# Shaping a minibinder for a helix-turn-helix protein

The target is a helix-turn-helix DNA binding domain protein, or possibly one domain of it.

Target sequence: MLSTGATISRTVENLLAIMVSEDRDRLAGSTVRRVYSEKLKALATHLGVSEAYLPRKIQAGTWDAKELDQLAEFFEMWPGDFVPGPGDAETETEKA

Starting binder, 90 residues: SMSLEELLAEIKKEVGKEVEEIVKLEDPEEQKKRFKEILKRGMKLGLAPQVVLYIVDGIKELVSKEKKKELIKILKQAIAEAAAEEAAAQ

Predicted starting complex, target first:
């Protein structure tokens, strides 16, 4: 069973793969590894952490609530999308 | 036995075929379900990022720019849900 932090890190890696595929044509002649590196740099800048620190953060799964908000902004998702749970199966409040 | 290169080529071919079917579906929830199934198979093989690359490549080839945006949103949700569901299963 993966921890919540490790689950978030898996999601981040897969979301970065979307961006790699989207940008690969723009970066013709670049390897997938180089495009991934560029997206990792952009994410590090967005989070306000060093480029060297971000891979360690992903490996360790050390995500806090502010960082989840920043991830959601970067990937154009909701913070709750990274940590689905029983509470995310919302009761039908307004729309029910 | 199959080399890694041959395995990836087979996976790419299979993912491409599934994406062709998914883009024809009208129900976003069914599209998400199908993406999740593909992603979970990739996760079990340790190849989820490669599978995601192949899914997005297929979407780019098969649909308009506007439909692409819609499908990418669904794929992002599928990625997050699949990760959580596989974490619970492991």
């Amino acid at each position: 069973m993966l921890s919540t932090g490790a689950t978030i890190s898996r999601t981040v890696e897969n979301l970065l793969a979307i961006m790699v595929s989207e940008d690969r044509d723009r970066l013709a002649g670049s390897t997938v590894r180089r495009v991934y590196s560029e997206k990792l740099k952009a994410l590090a800048t967005h989070l306000g952490v060093s480029e060297a620190y971000l891979p360690r953060k992903i490996q360790a799964g050390t995500w806090d609530a502010k960082e989840l908000d920043q991830l959601a902004e970067f990937f154009e998702m909701w913070p709750g999308d990274f940590v689905p749970g029983p509470g995310d199966a919302e009761t039908e409040t307004e729309k029910a | 036995s199959m080399s890694l290169e041959e395995l990836l080529a087979e996976i790419k071919k299979e993912v491409g075929k599934e994406v062709e079917e998914i883009v024809k579906l009208e129900d976003p929830e069914e599209q998400k379900k199908r993406f999740k199934e593909i992603l979970k198979r990739g996760m079990k093989l340790g190849l989820a990022p490669q599978v995601v690359l192949y899914i997005v490549d297929g979407i780019k080839e098969l649909v308009s720019k506007e439909k692409k945006k819609e499908l990418i949103k669904i794929l992002k949700q599928a990625i997050a849900e699949a990760a959580a569901e596989e974490a619970a299963a492991q």

The site spans the target's helical residues from T7 to R24 and a second patch from F75 to P84, facing the binder's helices 3 and 4. All structures and binding outcomes here are computed predictions, not assay results.

Substitutions are always in the binder. Each candidate is compared with the parent sequence, the best design so far, and replaces it only by improving on it.

## Candidate 1

True or false: L53→M + K60→R + A80→V + A83→Q costs the binder some predicted binding.

False; it gains, and this becomes the parent sequence. On helix 4, V80 now packs against the target's F82, while Q83 meets its T7 and R10 and hydrogen-bonds to N14. The longer side chains plausibly fill space that the alanines left open. On helix 3, M53 adds a backbone hydrogen bond to the target's S21, and R60 gives up a salt bridge with D25 to lie against R24.

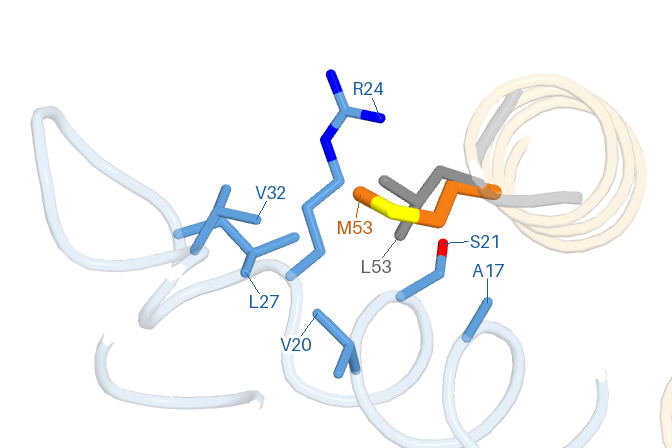
L53→M beside the target's A17, V20 and S21, with the old side chain gray, the new one orange and target residues blue. In every panel, a dashed line is a polar contact in that particular model; the discussion ignores those that don't recur across predictions.

## Candidate 2

What is the verdict on V56→N + I79→L + A87→I: tighter, looser or the same?

Much looser, by prediction, with no reliable binding arrangement. The parent's V56 and I79 both lie against the target's I18, so a polar amide and a differently branched side chain may spoil that hydrophobic fit.

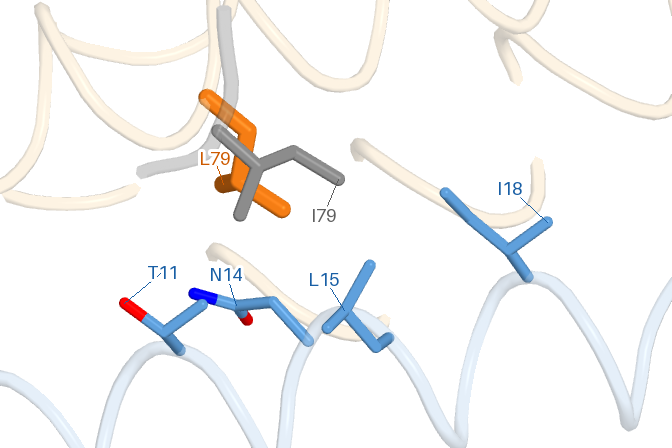
I79→L near the target's N14, L15 and I18.

## Candidate 3

Would dropping K12→R + A48→L + I79→V + Q90→P mean missing a better binder?

No; predicted binding falls sharply. L48 gains contact with the target's N14, but the shorter V79 keeps only L15, losing N14 and I18. Helix 3 also loses several contacts with the target's S21, suggesting a wider disturbance.

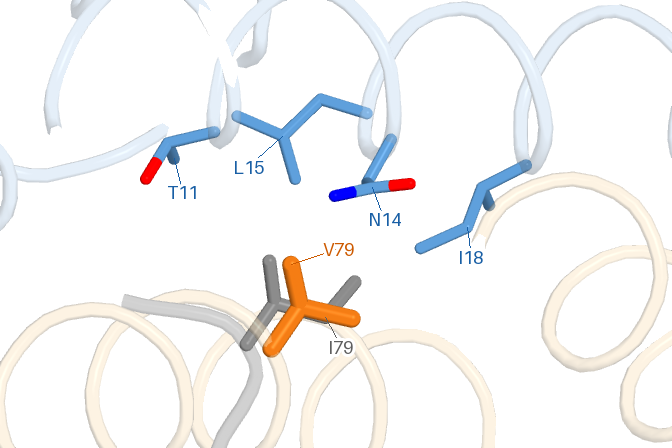
I79→V near the target's N14, L15 and I18.

## Candidate 4

True or false: P49→Q + R60→E + K76→I weakens predicted binding.

True, severely, and the model cannot place the binder confidently. The parent's K76 lies along the target's L15 and M77 and hydrogen-bonds to the F75 backbone, which isoleucine's side chain cannot do. E60 likewise lacks arginine's donors for the target's S21 backbone.

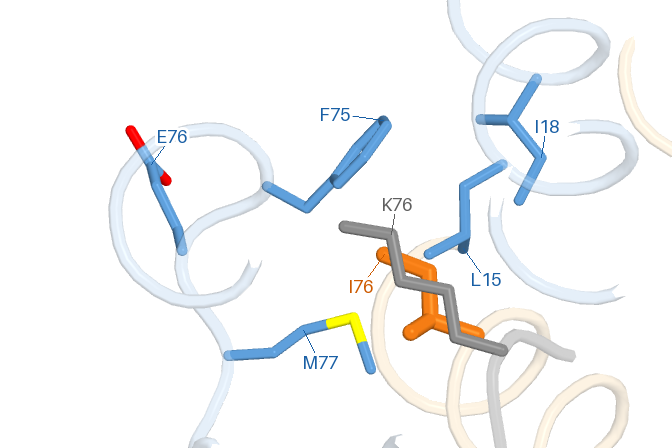
K76→I near the target's L15, F75 and M77.

## Candidate 5

Is V52→M + R60→E + K76→V + A88→F tighter, looser or the same?

Far looser in the prediction, without a dependable complex. The same two hydrogen-bond donors are gone, and methionine may fit poorly where V52 meets the target's N14, A17 and I18.

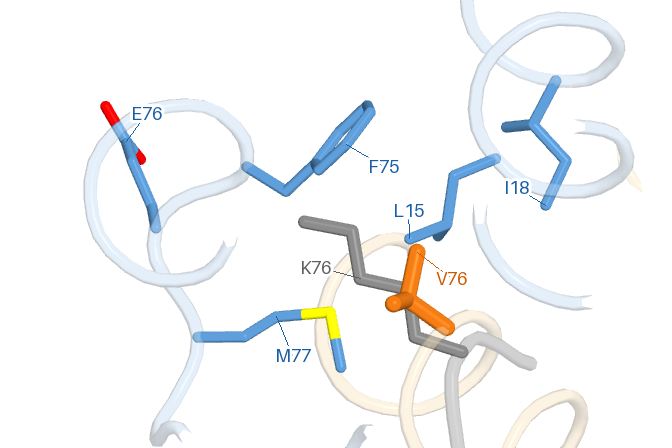
K76→V near the target's L15, F75 and M77.

## Candidate 6

Would skipping K69→D + V80→E + Q83→K pass over a better binder?

No; expected binding drops steeply and no convincing pose emerges. E80 brings a charge where valine touched the target's F82, and K83 puts a positive charge where glutamine lay against its R10. Either could be costly, whereas K69 had no steady contact to lose.

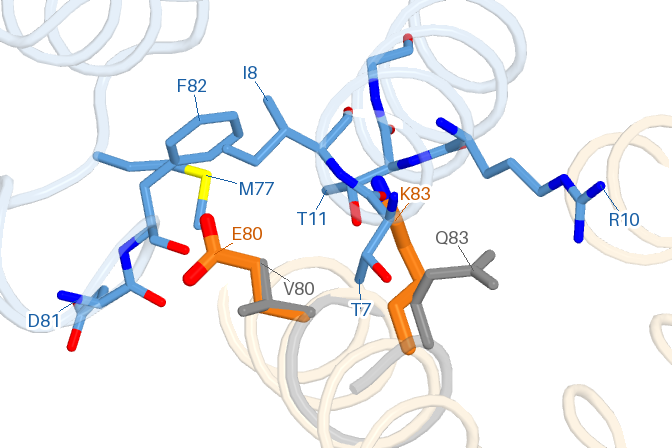
Q83→K + V80→E laid onto the parent's pose, near the target's R10, D81 and F82.

## Candidate 7

True or false: P49→F + V52→L + V56→A + D57→E gives up predicted binding.

True. F49 reaches the target's A17, V20 and Y36, and E57 preserves the salt bridge with its R24. However, L52 and A56 both lose the target's I18, and I79 loses L15. New contact at the edge apparently cannot repay these central losses.

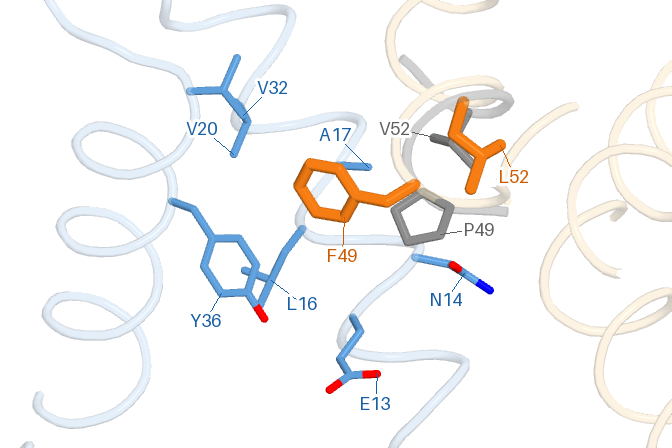
P49→F + V52→L near the target's N14, A17, V20 and Y36.

## Candidate 8

How does V56→T + D57→A + Q77→P come out: tighter, looser or the same?

Tighter, as predicted, making it the new parent sequence. The contacts explain little of this. T56 keeps the target's S21 but loses I18, A57 surrenders a hydrogen bond to S21 and the salt bridge with R24, and P77 only grazes the target. V80 does gain the target's T11, perhaps because helix 4 settles differently.

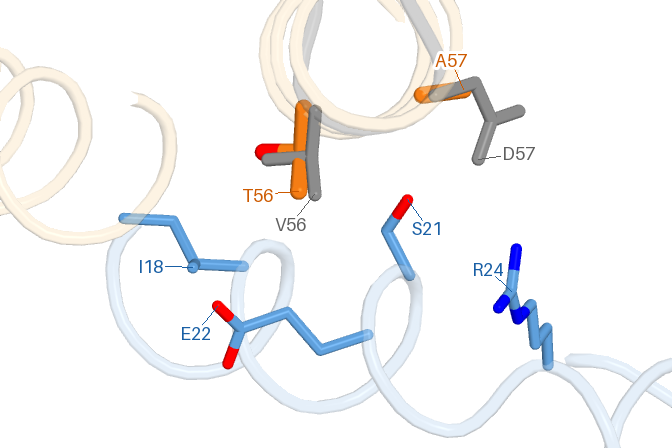
V56→T + D57→A near the target's I18, S21 and R24.

## Candidate 9

Would setting aside T56→S + A57→S + I72→V + L75→I forfeit a better binder?

No; modelled binding is far weaker. S56 hydrogen-bonds to the target's S21 and R60 gains a salt bridge with D25, but M53 loses its hydrogen bond. V72 and I75 scarcely reach the target's I18, which their predecessors packed against, and that lost hydrophobic cover is a likely cause.

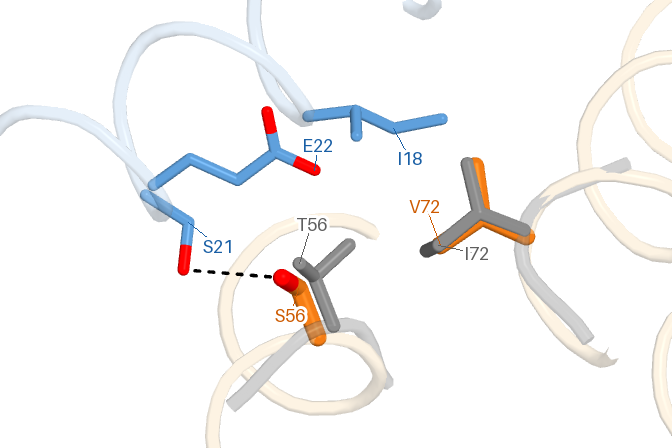
T56→S + I72→V near the target's I18, S21 and E22.

## Candidate 10

True or false: M53→L + T56→V + R60→K + P77→Q sacrifices predicted binding.

True. These returns to starting residues restore V56's contact with the target's I18 and K60's salt bridge with D25. But L53 misses the target's V32, which methionine reaches in the parent, and V80 loses T11. That lost packing may outweigh the gains.

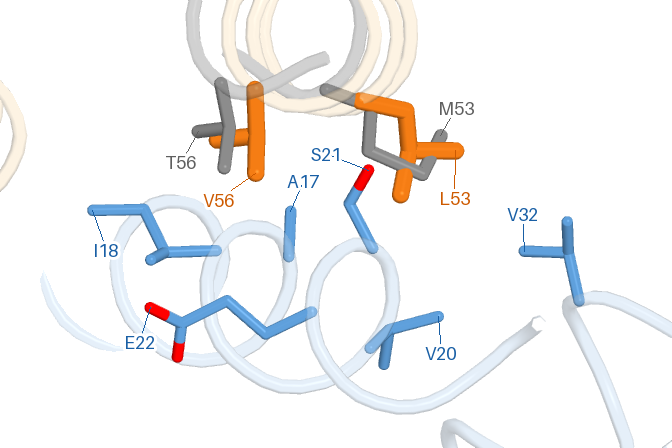
M53→L + T56→V near the target's I18, S21 and V32.

## Candidate 11

Tighter, looser or the same with T56→I + R60→V + A87→K?

Predicted to be much looser, with the binder's placement uncertain. V60 cannot replace arginine's hydrogen bond to the target's S21 backbone, and the larger I56 and K87 may crowd its S21 and T7.

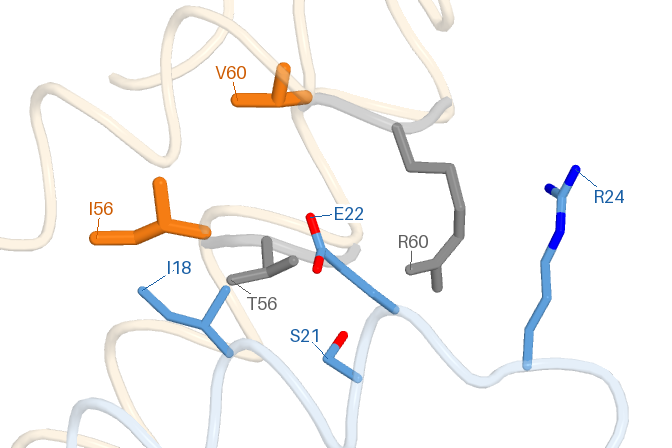
R60→V + T56→I laid onto the parent's pose, near the target's S21 and R24.

## Candidate 12

Would leaving out M53→Q + I72→Q + L75→Y + A87→V miss a better binder?

No; computed binding declines greatly, leaving no trustworthy pose. Polar glutamines replace hydrophobic contacts with the target's V20, V32 and I18, while tyrosine may be too bulky where L75 meets I18.

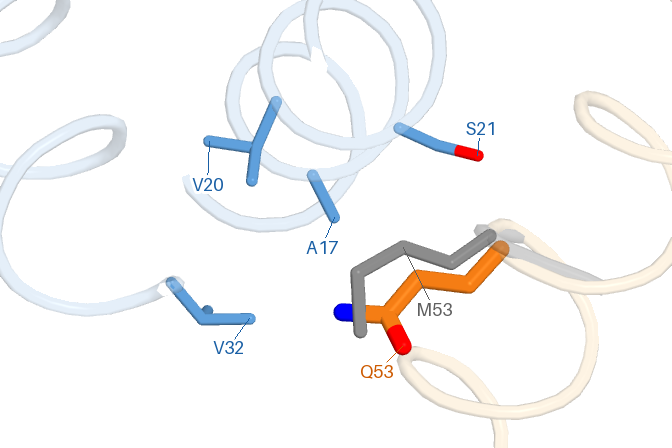
M53→Q near the target's A17, V20, S21 and V32.

## Candidate 13

True or false: R60→D + I79→F + A84→R reduces predicted binding.

True, by a wide margin, and no clear binding mode remains. D60 removes the side-chain donor to the target's S21. F79 and R84 may overfill the spaces beside its L15 and P84.

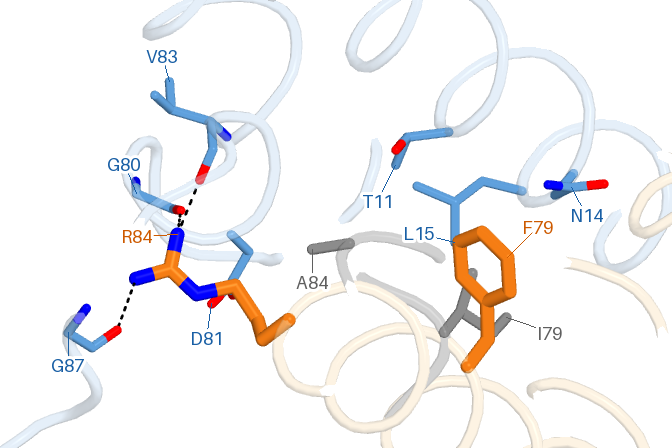
I79→F + A84→R near the target's N14, L15, D81 and V83.

## Candidate 14

What is the call on V52→I + M53→L + T56→I + Q83→G: tighter, looser or the same?

Far looser, the model predicts. I52 and I56 keep their partners, but L53 retains only the target's S21. G83 loses the target's R10 and the hydrogen bond to N14, and glycine may also destabilize helix 4.

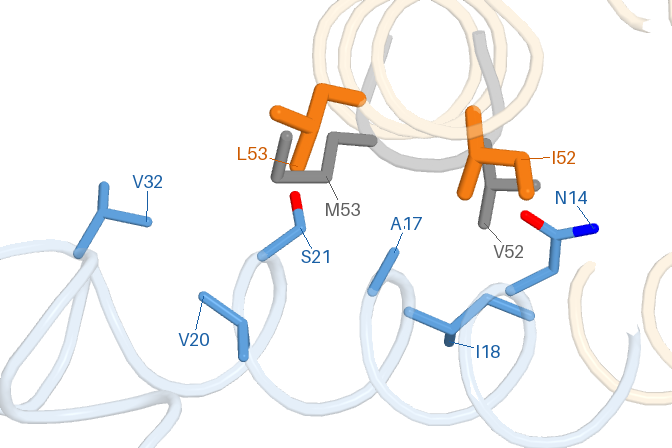
V52→I + M53→L near the target's A17, I18, S21 and V32.

## Candidate 15

Would discarding T56→S + I72→T + A84→H + A87→L lose a better binder?

No; predicted binding is much poorer. H84 adds the target's T7 and V83, and L87 adds its L2. Meanwhile S56 and T72 slacken against the target's S21 and I18, and V80 loses F82. Again, peripheral gains seem unable to offset central losses.

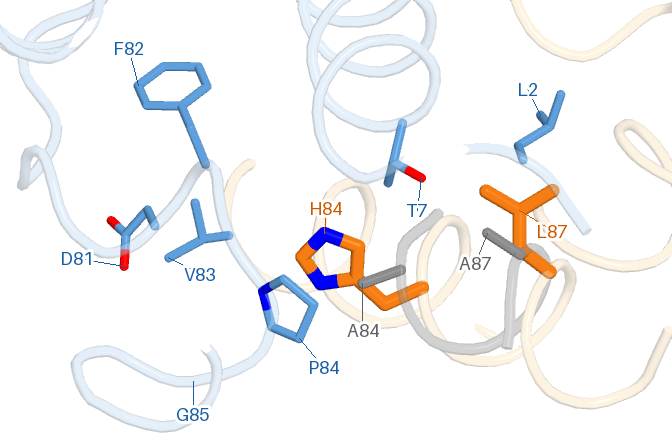
A84→H + A87→L near the target's L2, T7, V83 and P84.

## Candidate 16

True or false: P49→T + K76→I + A87→V lowers predicted binding.

True, heavily, with no credible pose. R60 is intact this time, which adds to the suspicion that losing K76's bond to the target's F75 backbone matters, though the other two substitutions could contribute.

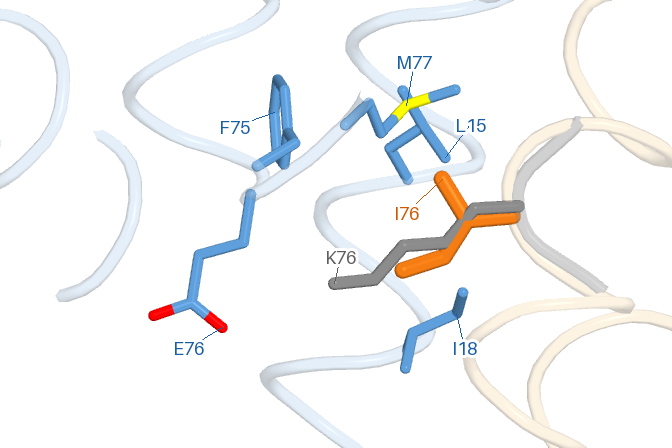
K76→I laid onto the parent's pose, near the target's L15, F75 and M77.

## Candidate 17

Does M43→E + A57→E + I79→V + Q83→K bind tighter, looser or the same?

Much looser, by prediction, and the complex is unresolved. V79 shortens a central hydrophobic contact, while K83 risks repulsion from the target's R10. The two glutamates replace residues that only brushed the target, so their role is unclear.

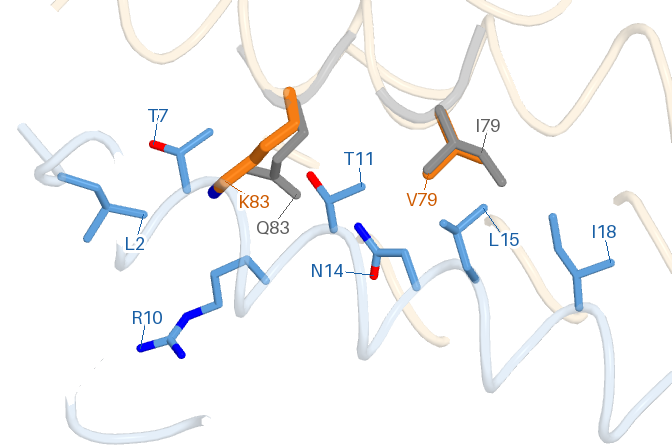
Q83→K + I79→V near the target's R10, N14, L15 and I18.

## What does this target want from a binder?

The best design is candidate 8, which also carries the substitutions of candidate 1. It is predicted to bind far better than the start, with a confidently modelled interface.

Final sequence: SMSLEELLAEIKKEVGKEVEEIVKLEDPEEQKKRFKEILKRGMKLGLAPQVVMYITAGIRELVSKEKKKELIKILKPAIVEAQAEEAAAQ

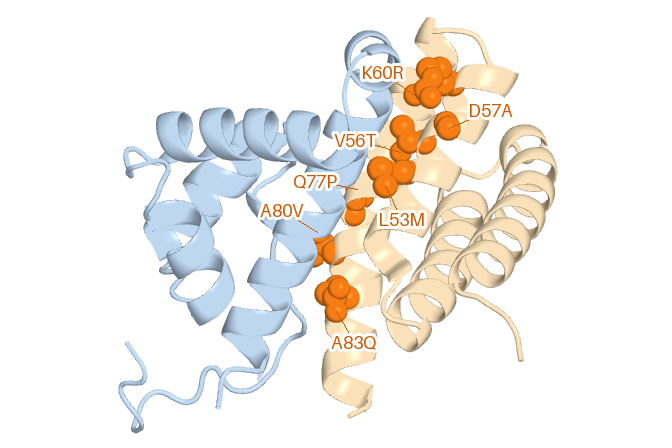
The final complex, with the target pale blue, the binder pale orange and side chains that differ from the start as orange spheres.

Substitutions always came in groups, so each position's role is an inference. The predictions favor closely fitted hydrophobic side chains around the target's I18, supplied by the binder's V52, I72, L75 and I79. They also favor a long, flexible M53 reaching the target's V20 and V32, a compact T56 against its S21, and V80 between its T11 and F82. Small A84 and A87 suffice at the edge.

Around that core, the predictions favor hydrogen bonds from the binder's R60 to the target's S21 backbone, from K76 to the F75 backbone and from Q83 to N14. The salt bridges with the target's R24 and D25 appear dispensable.

They disfavor reshaping I79, shrinking or adding polarity to I72, putting acids or valine at binder position 60, branched hydrophobic residues at 76 or lysine at 83, and trading central packing for contacts at the rim.